A protein surface that mixes nonpolar side chains with charges and exposed backbone poses a double problem. A binder has to cover the greasy parts closely, yet any polar group it buries gives up water and needs a new partner. The surface here belonged to a PemK/MazF family toxin from a type II toxin-antitoxin system of Actinomycetes, and the binder was a helical miniprotein of 69 residues. All structures and binding outcomes described here were computed, and none was measured.

The target sequence was: MSRTPRPGDIFYVTDVSLSLPPEDDREVHASRRPCLILSCEEKNSQPGWPILLIAPISSSTNRRTQYCVKLGAGEGNLPRKCWVRVPAVQPLAKDDISDYLGSISQARLEEVQAGLMMYMGIDLASTEEELGSAGITFDPSL

The starting binder was: QSEESKRLERMARAAIKRLEKEAPKVDPKKRKQLELVIEAFKFAIENKNSSDLQNLIKFLEAFILFLHQ

Predicted complex (target, then binder):
């Protein structure tokens, strides 16, 4: 069966549980796609907390943005190159994930997290700057 | 307890009302996701978890943008 979701895990989710742009989709009934888990393990395992935060993964190039992160074939057991669609990050009911596919490396997860923070306008520099210095403001547009 | 905790709870209840007003206006697929966010707000209120309330309130504006895509 499935494992407890951790950030960086990829699970299949049926398309009916997702809000997806139409371009990916000559949507077929019972279609499913891989989704990257972004929410932390503490919340994913917390009884009563209803949400996983996920980003859909797509092989289509038509909706690629600067925030999408390219994954190569074999990463996370994905069969071909594809993109994590950071702008399509969305909440998902914990019960709507199905089969575990694989996990991406910590380095790749950090790329996705940085892209998400930039997309949301959150200052990424504060994590690194607390180790070295303060006062650097980070413009999400770079 | 604290004035900040009371303020956060008040803001969260207002956020729930705002989201409930949006529900009939959005795509049915997004309604499920909207209801999940409402449920998360209610859970954080019940548990008096100020950190969760703060994070949900910060998330709210990004989520409103998502609803209107």
């Amino acid at each position: 069966m499935s494992r407890t979701p951790r950030p960086g895990d990829i699970f299949y989710v049926t398309d009916v549980s997702l809000s997806l742009p139409p371009e990916d989709d000559r949507e077929v009934h019972a279609s499913r796609r891989p989704c990257l888990i972004l929410s932390c393990e503490e919340k994913n395992s917390q009884p009563g907390w209803p949400i996983l935060l996920i980003a859909p993964i797509s092989s289509s190039t038509n909706r690629r943005t600067q925030y999408c992160v390219k994954l190569g074939a074999g990463e996370g057991n994905l069969p071909r190159k594809c993109w994590v669609r950071v702008p399509a990050v969305q909440p998902l009911a914990k019960d709507d994930i199905s089969d575990y596919l694989g996990s991406i490396s910590q380095a790749r997860l950090e790329e996705v997290q940085a892209g998400l923070m930039m997309y949301m306008g959150i200052d990424l520099a504060s994590t690194e700057e607390e180790l070295g210095s303060a006062g650097i403001t980070f413009d999400p547009s770079l | 307890q604290s004035e900040e905790s009371k303020r956060l709870e008040r803001m969260a209840r207002a956020a729930i009302k705002r989201l409930e007003k949006e529900a009939p206006k959005v795509d049915p697929k997004k309604r499920k996701q909207l209801e999940l966010v409402i449920e998360a707000f209610k859970f954080a209120i019940e548990n008096k978890n100020s950190s969760d309330l703060q994070n949900l309130i910060k998330f709210l504006e990004a989520f409103i943008l998502f609803l209107h895509q």

In the starting model, the binder's second helix laid L36 against target I51, L92 and A93, V37 against P91, E39 against P50, A40 against W49 and P50, and F43 against G48 and W49. Binder Q33 hydrogen bonded to target Q90, K32 formed a salt bridge with D96, and K30 rested on S19. From the third helix, D52 paired with target K43 and joined L56 on W49, while F63 lay on P91 and F66 on S19 and Q90.

Each step made one or two replacements in the reference, meaning the best design so far, and was compared with it. The starting binder was the first reference.

Step 1 made L36I, and predicted binding was far weaker. Leucine had sat against target I51, L92 and A93, whereas the isoleucine variant could not be placed on the target with confidence. The two side chains are equally large and greasy, but isoleucine branches next to the backbone, which suggested that this patch was sensitive to shape.

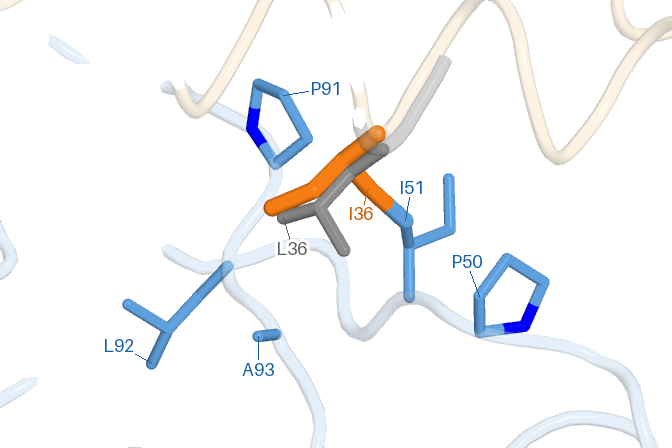
L36I near target I51, L92 and A93, with the old side chain in gray, the new one in orange and target residues in blue. Dashes in these pictures mark polar contacts in a single prediction; the description keeps to bonds found in a majority of the models.

In step 2, A40K scored far below the reference. The alanine's methyl group had fitted against target W49 and P50, and with lysine there was no reliable model of the complex. A long, charged side chain probably found neither room nor a partner between the helix and those rings.

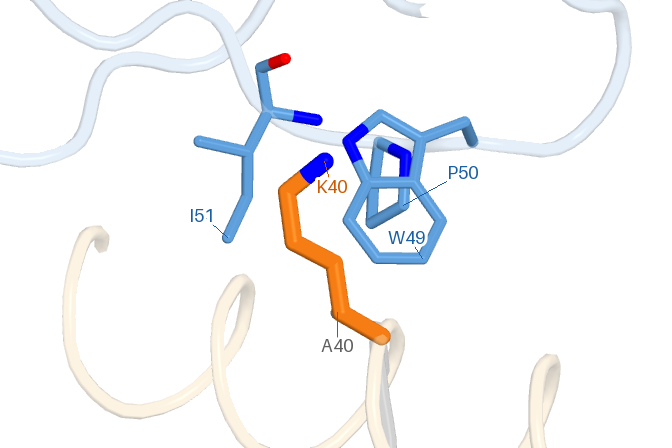
A40K laid onto the earlier design's pose, beside target W49, P50 and I51.

R10K, in step 3, ranked about level with the reference and was not kept. Position 10 lay in the binder's first helix, where neither side chain held a lasting contact with the target. Elsewhere, binder L65 reached target Y119 and Q69 hydrogen bonded to the backbone of P87, without any clear predicted benefit.

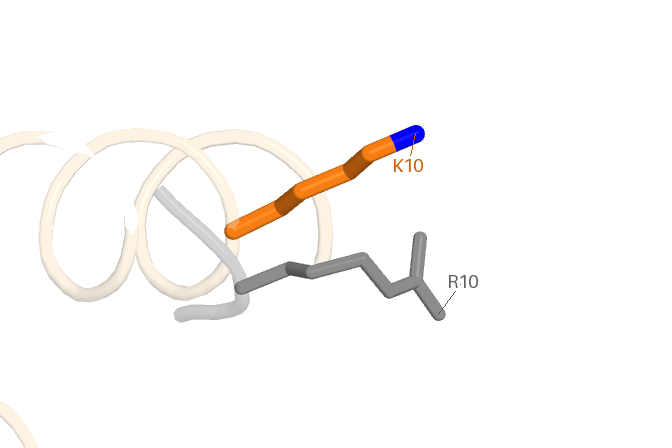
R10K, with no target residue close enough to be drawn.

Step 4 combined K29Q with A40Q, and the pair was predicted to bind far worse. Binder K29 had only grazed target D15, V16 and L18, while A40 had been seated on W49 and P50. The variant had no dependable pose. Crowding at position 40 would agree with step 2, but the effects of the two replacements could not be separated.

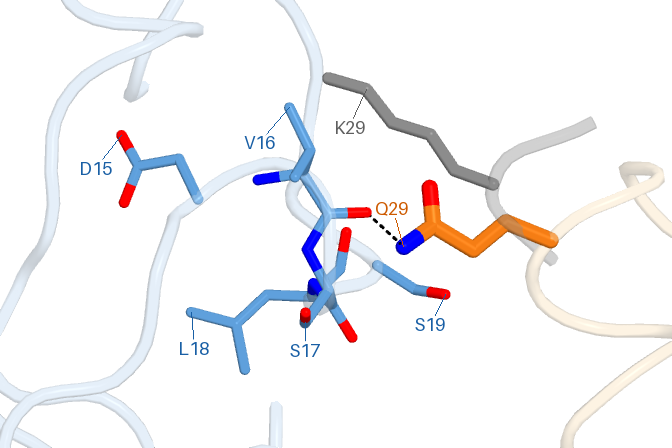
K29Q near target D15, V16 and L18.

L56Y followed in step 5 and ranked far lower. Leucine on the third helix had packed against target W49, and with tyrosine the binder's placement became uncertain. Aromatic rings can stack well on tryptophan, but this longer, rigid, hydroxyl-tipped side chain may not have fitted the space that leucine filled.

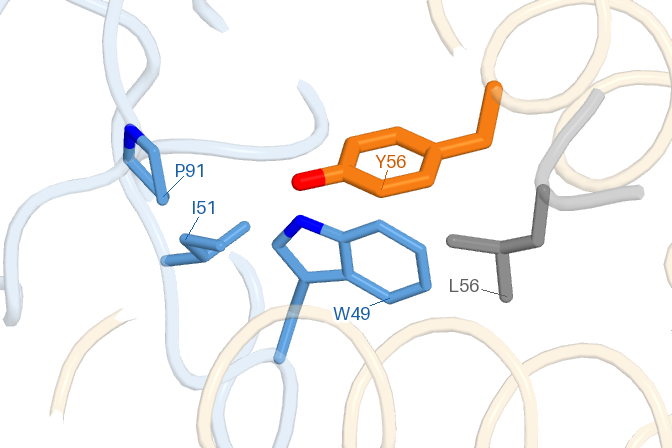
L56Y beside target W49, I51 and P91.

In step 6, K29R and L36I together were expected to hurt binding badly. No trustworthy pose emerged to replace the light touch of K29 or the packing of L36 on target I51, L92 and A93. Since L36I had caused a similar loss alone, the step said little about arginine at position 29.

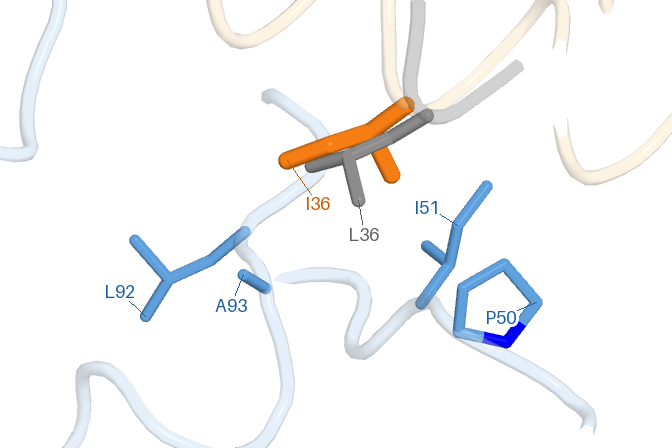
L36I, one replacement of the pair, near target I51, L92 and A93.

Step 7 tested K29E, which scored below the reference. The lysine had merely brushed target D15, V16 and L18, yet the glutamate variant lacked a convincing pose. Charges act beyond touching distance, so one plausible cause was repulsion between the new carboxylate and target D15.

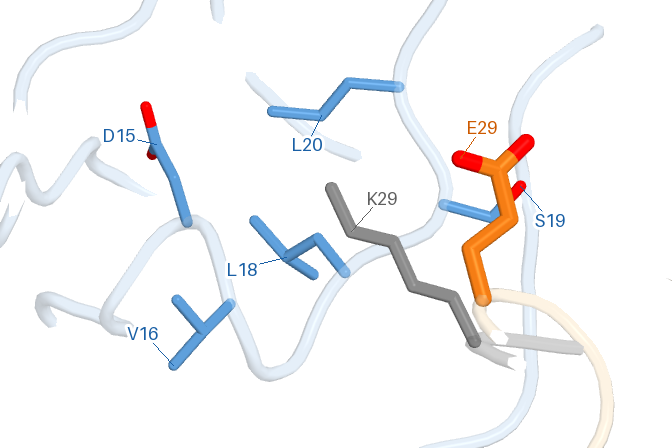
K29E laid onto the earlier design's pose, near target D15, V16 and L18.

With Q33F in step 8, predicted binding was much weaker. Glutamine had hydrogen bonded to target Q90 while lying against P91, and the phenylalanine variant could not be positioned reliably. A phenyl ring might cover a proline, but it cannot replace the amide's hydrogen bond, and its bulk may have added to the cost.

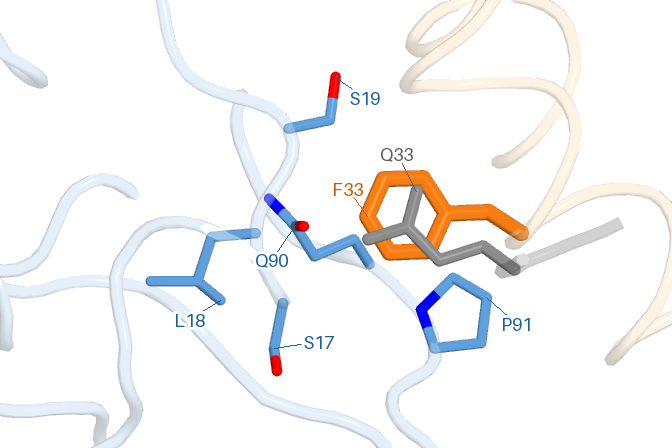
Q33F among target S19, Q90 and P91.

Step 9 made K32R, which was predicted to bind better and became the reference. Lysine had formed a salt bridge with target D96, whereas arginine held no steady contact in this model. The gains appeared nearby: binder Q33 added hydrogen bonds to target S19 and the backbone of P91, and V37 reached I51. Arginine may have let the second helix settle more closely while keeping a positive charge near D96.

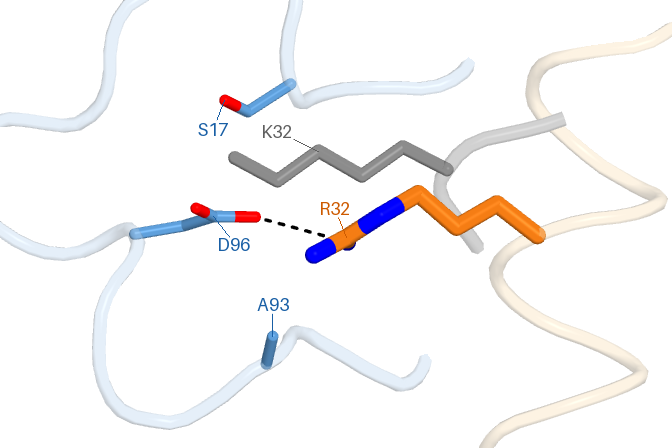
K32R near target S17, A93 and D96.

In step 10, K29R on its own ranked lower than the new reference. Here K29 had packed on target V16, but arginine only skimmed L18 and L20, and the binder shifted. Binder Q33 found the backbone of target S17 but lost its bonds to S19 and P91, and V37 left I51. Undoing the contacts gained in step 9 probably explained the decline.

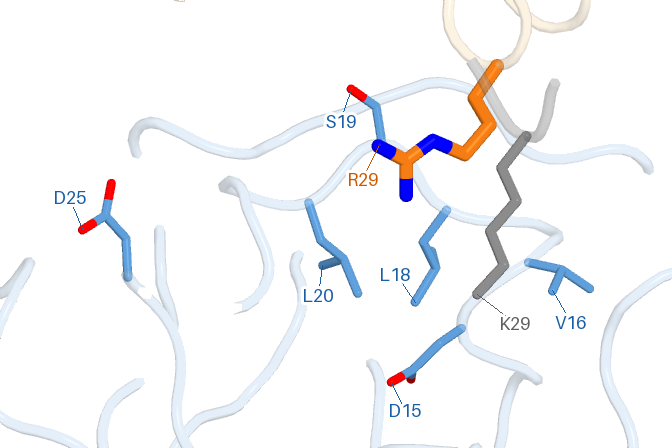
K29R near target V16, L18, L20 and D25.

F66N, in step 11, left predicted binding about the same and was set aside. Phenylalanine had rested on target S19 and Q90. Asparagine instead hydrogen bonded to the backbone of P87 and V89 and lay against A88. The binder moved, bringing its F59 onto target Q90 and P91 but taking V37 off I51, and the gains and losses apparently cancelled.

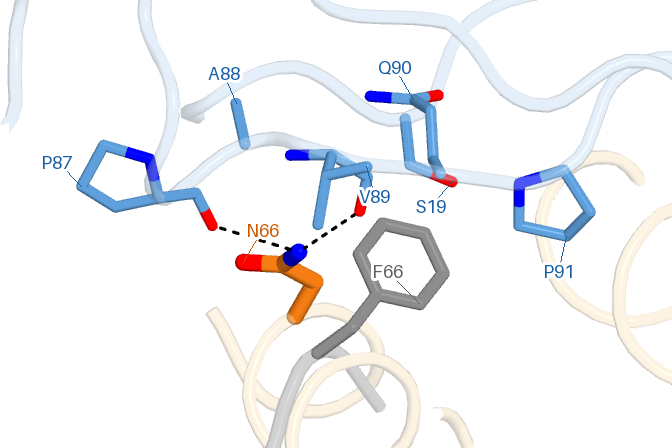
F66N near target S19 and the stretch from P87 to P91.

Step 12 introduced L36M, which scored far below the reference. Methionine touched the same target residues as leucine, I51, L92 and A93, while binder F59 gained P91 and V37 lost I51. Such small differences did not account for so large a drop. Together with L36I, the result suggested that the patch needed leucine's particular shape as well as its nonpolar character.

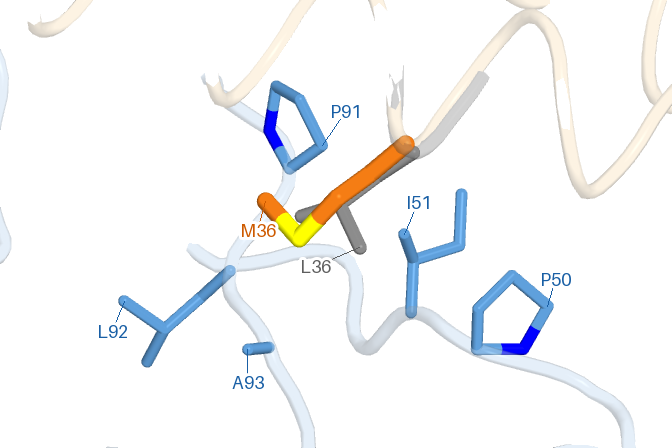
L36M against target I51, L92 and A93.

E39R, in step 13, was expected to help and was carried forward alongside K32R. Both side chains packed on target P50, and the only new contact was a hydrogen bond from binder K29 to the backbone of target D15. Arginine gained no salt bridge. The charge reversal may have suited a target rich in acidic residues, but the contacts did not establish that.

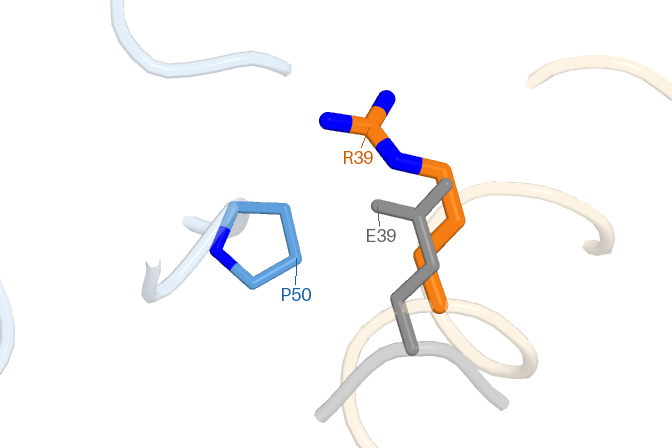
E39R beside target P50.

Step 14 paired R32I with L36E, and predicted binding was far weaker. In the reference, R32 now hydrogen bonded to the backbone of target V16, and L36 still covered I51, L92 and A93. The variant gave no credible pose. Isoleucine's side chain could not make that bond, and glutamate put a charge against a greasy patch, so either or both could have been responsible.

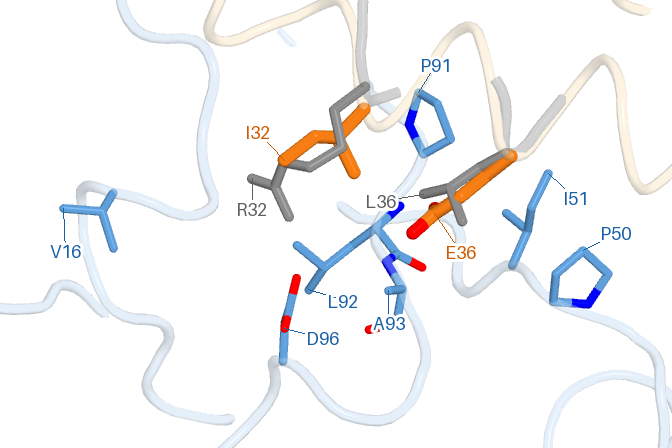
L36E and R32I laid onto the earlier design's pose, near target V16, I51, L92, A93 and D96.

In step 15, D52L ranked far lower. Aspartate had formed a salt bridge with target K43 and leaned on W49, and without it the binder's position was unresolved. Leucine could in principle pack on tryptophan, but it offered nothing to the lysine, which pointed to the charge pair as an anchor for this end of the third helix.

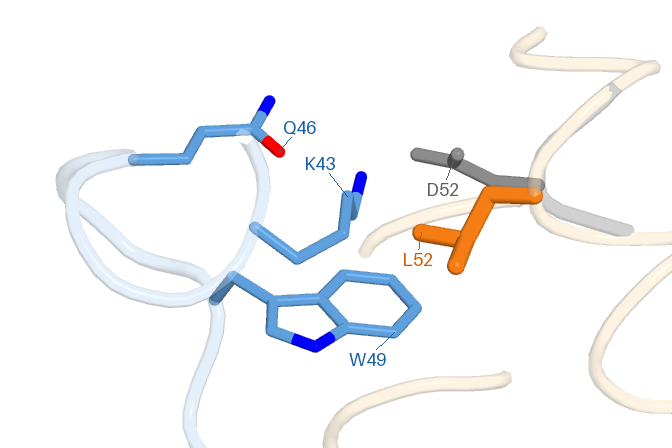
D52L laid onto the earlier design's pose, near target K43, Q46 and W49.

Step 16 made F66L, which scored above the reference and took its place. Phenylalanine had lain on target S19 and Q90, while leucine lay on A88 and Q90. The pose shifted, and binder F59 came onto target V89, Q90 and P91. This apparently outweighed the loss of binder K29's contacts with D15 and V16 and of a hydrogen bond from Q69 to target Y119. As with asparagine, a smaller residue seemed to let F59 approach, but leucine also kept nonpolar packing on Q90.

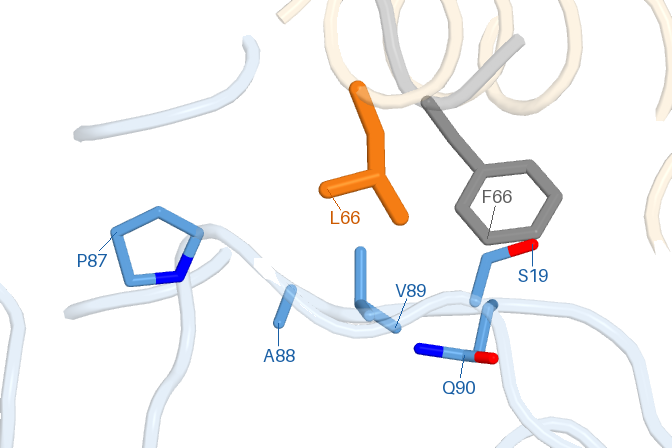
F66L with the old binder laid onto the new pose, near target S19, A88 and Q90.

In step 17, K29R and F59I together were predicted to bind better, and both entered the reference. Lysine had been only loosely near target D15, V16 and L18, whereas arginine formed a salt bridge with D25. At position 59, isoleucine kept phenylalanine's packing on L53 and P91 but gave up V89 and Q90. Since K29R had ranked lower in step 10, the intervening changes may have brought D25 within its reach. Neither replacement was tested alone in this background, so the credit belonged to the pair.

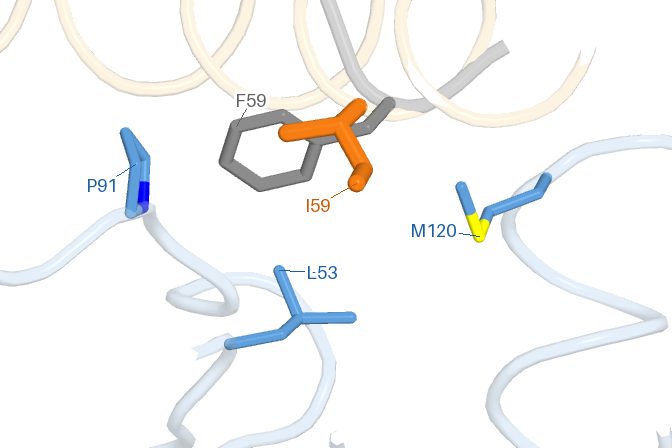
F59I with the old binder laid onto the new pose, near target L53, P91 and M120.

L67E, in step 18, made predicted binding weaker. Leucine had just reached target S19, and glutamate made no stable contact. The binder shifted, its Q69 regaining a hydrogen bond to target Y119 while L66 lost Q90. A residue at the rim may thus have mattered through the seating of its neighbour.

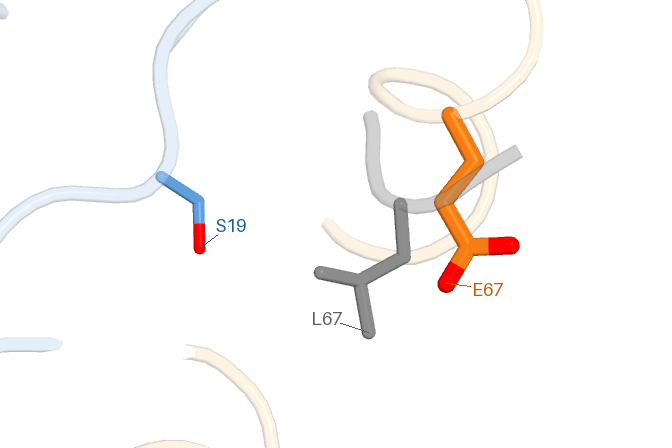
L67E near target S19.

Step 19 made K30Q, which scored about the same as the reference and was not adopted. Both side chains had only glancing contact with target S19, consistent with a tolerant edge position. Binder E61 came near the like-charged target E128, with no evident effect on the ranking.

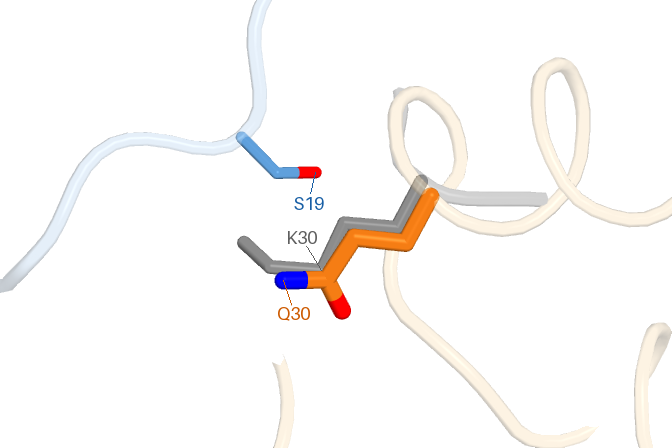
K30Q with the old binder laid onto the new pose, near target S19.

The best design overall was the one from step 17, carrying K29R, K32R, E39R, F59I and F66L. It ranked far higher than the starting binder, and its interface was predicted with confidence. In that model, binder R32 paired with target D96, and Q33 hydrogen bonded to S19, Q90 and the backbone of P91.

Its sequence was: QSEESKRLERMARAAIKRLEKEAPKVDPRKRRQLELVIRAFKFAIENKNSSDLQNLIKILEAFILLLHQ

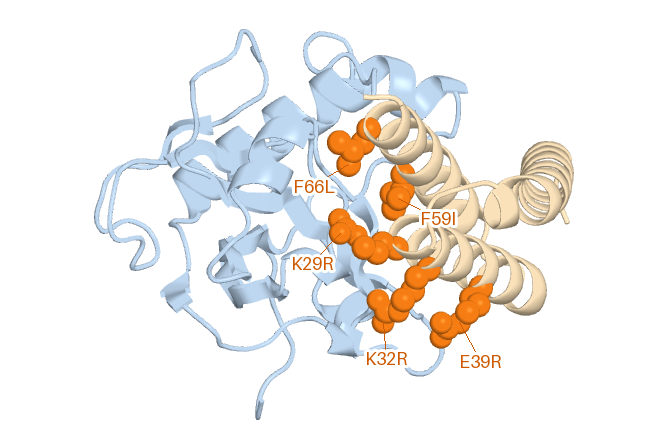
The whole final complex, with the target in pale blue, the binder in pale orange and the side chains that differ from the start as orange spheres.

For this target, the predictions favored a closely fitted nonpolar centre. On the binder, that meant leucine at 36 against target I51, L92 and A93, a small alanine at 40 against W49 and P50, and leucine at 56 on W49. Binder V37, F43, I59 and F63 completed the packing, though none was varied alone. At 66, leucine on target A88 and Q90 was preferred to phenylalanine.

Around that centre, the predictions favored matched polar groups: glutamine at binder position 33 for hydrogen bonding, aspartate at 52 facing target K43, and arginine at 32 near D96 and at 39 over P50. Arginine at 29, facing D25, was favored only in the later design together with I59. The changes to avoid were reshaping L36, enlarging A40, putting aromatic rings at 33 or 56, removing the charge at 52, and placing glutamate at 29 or 67.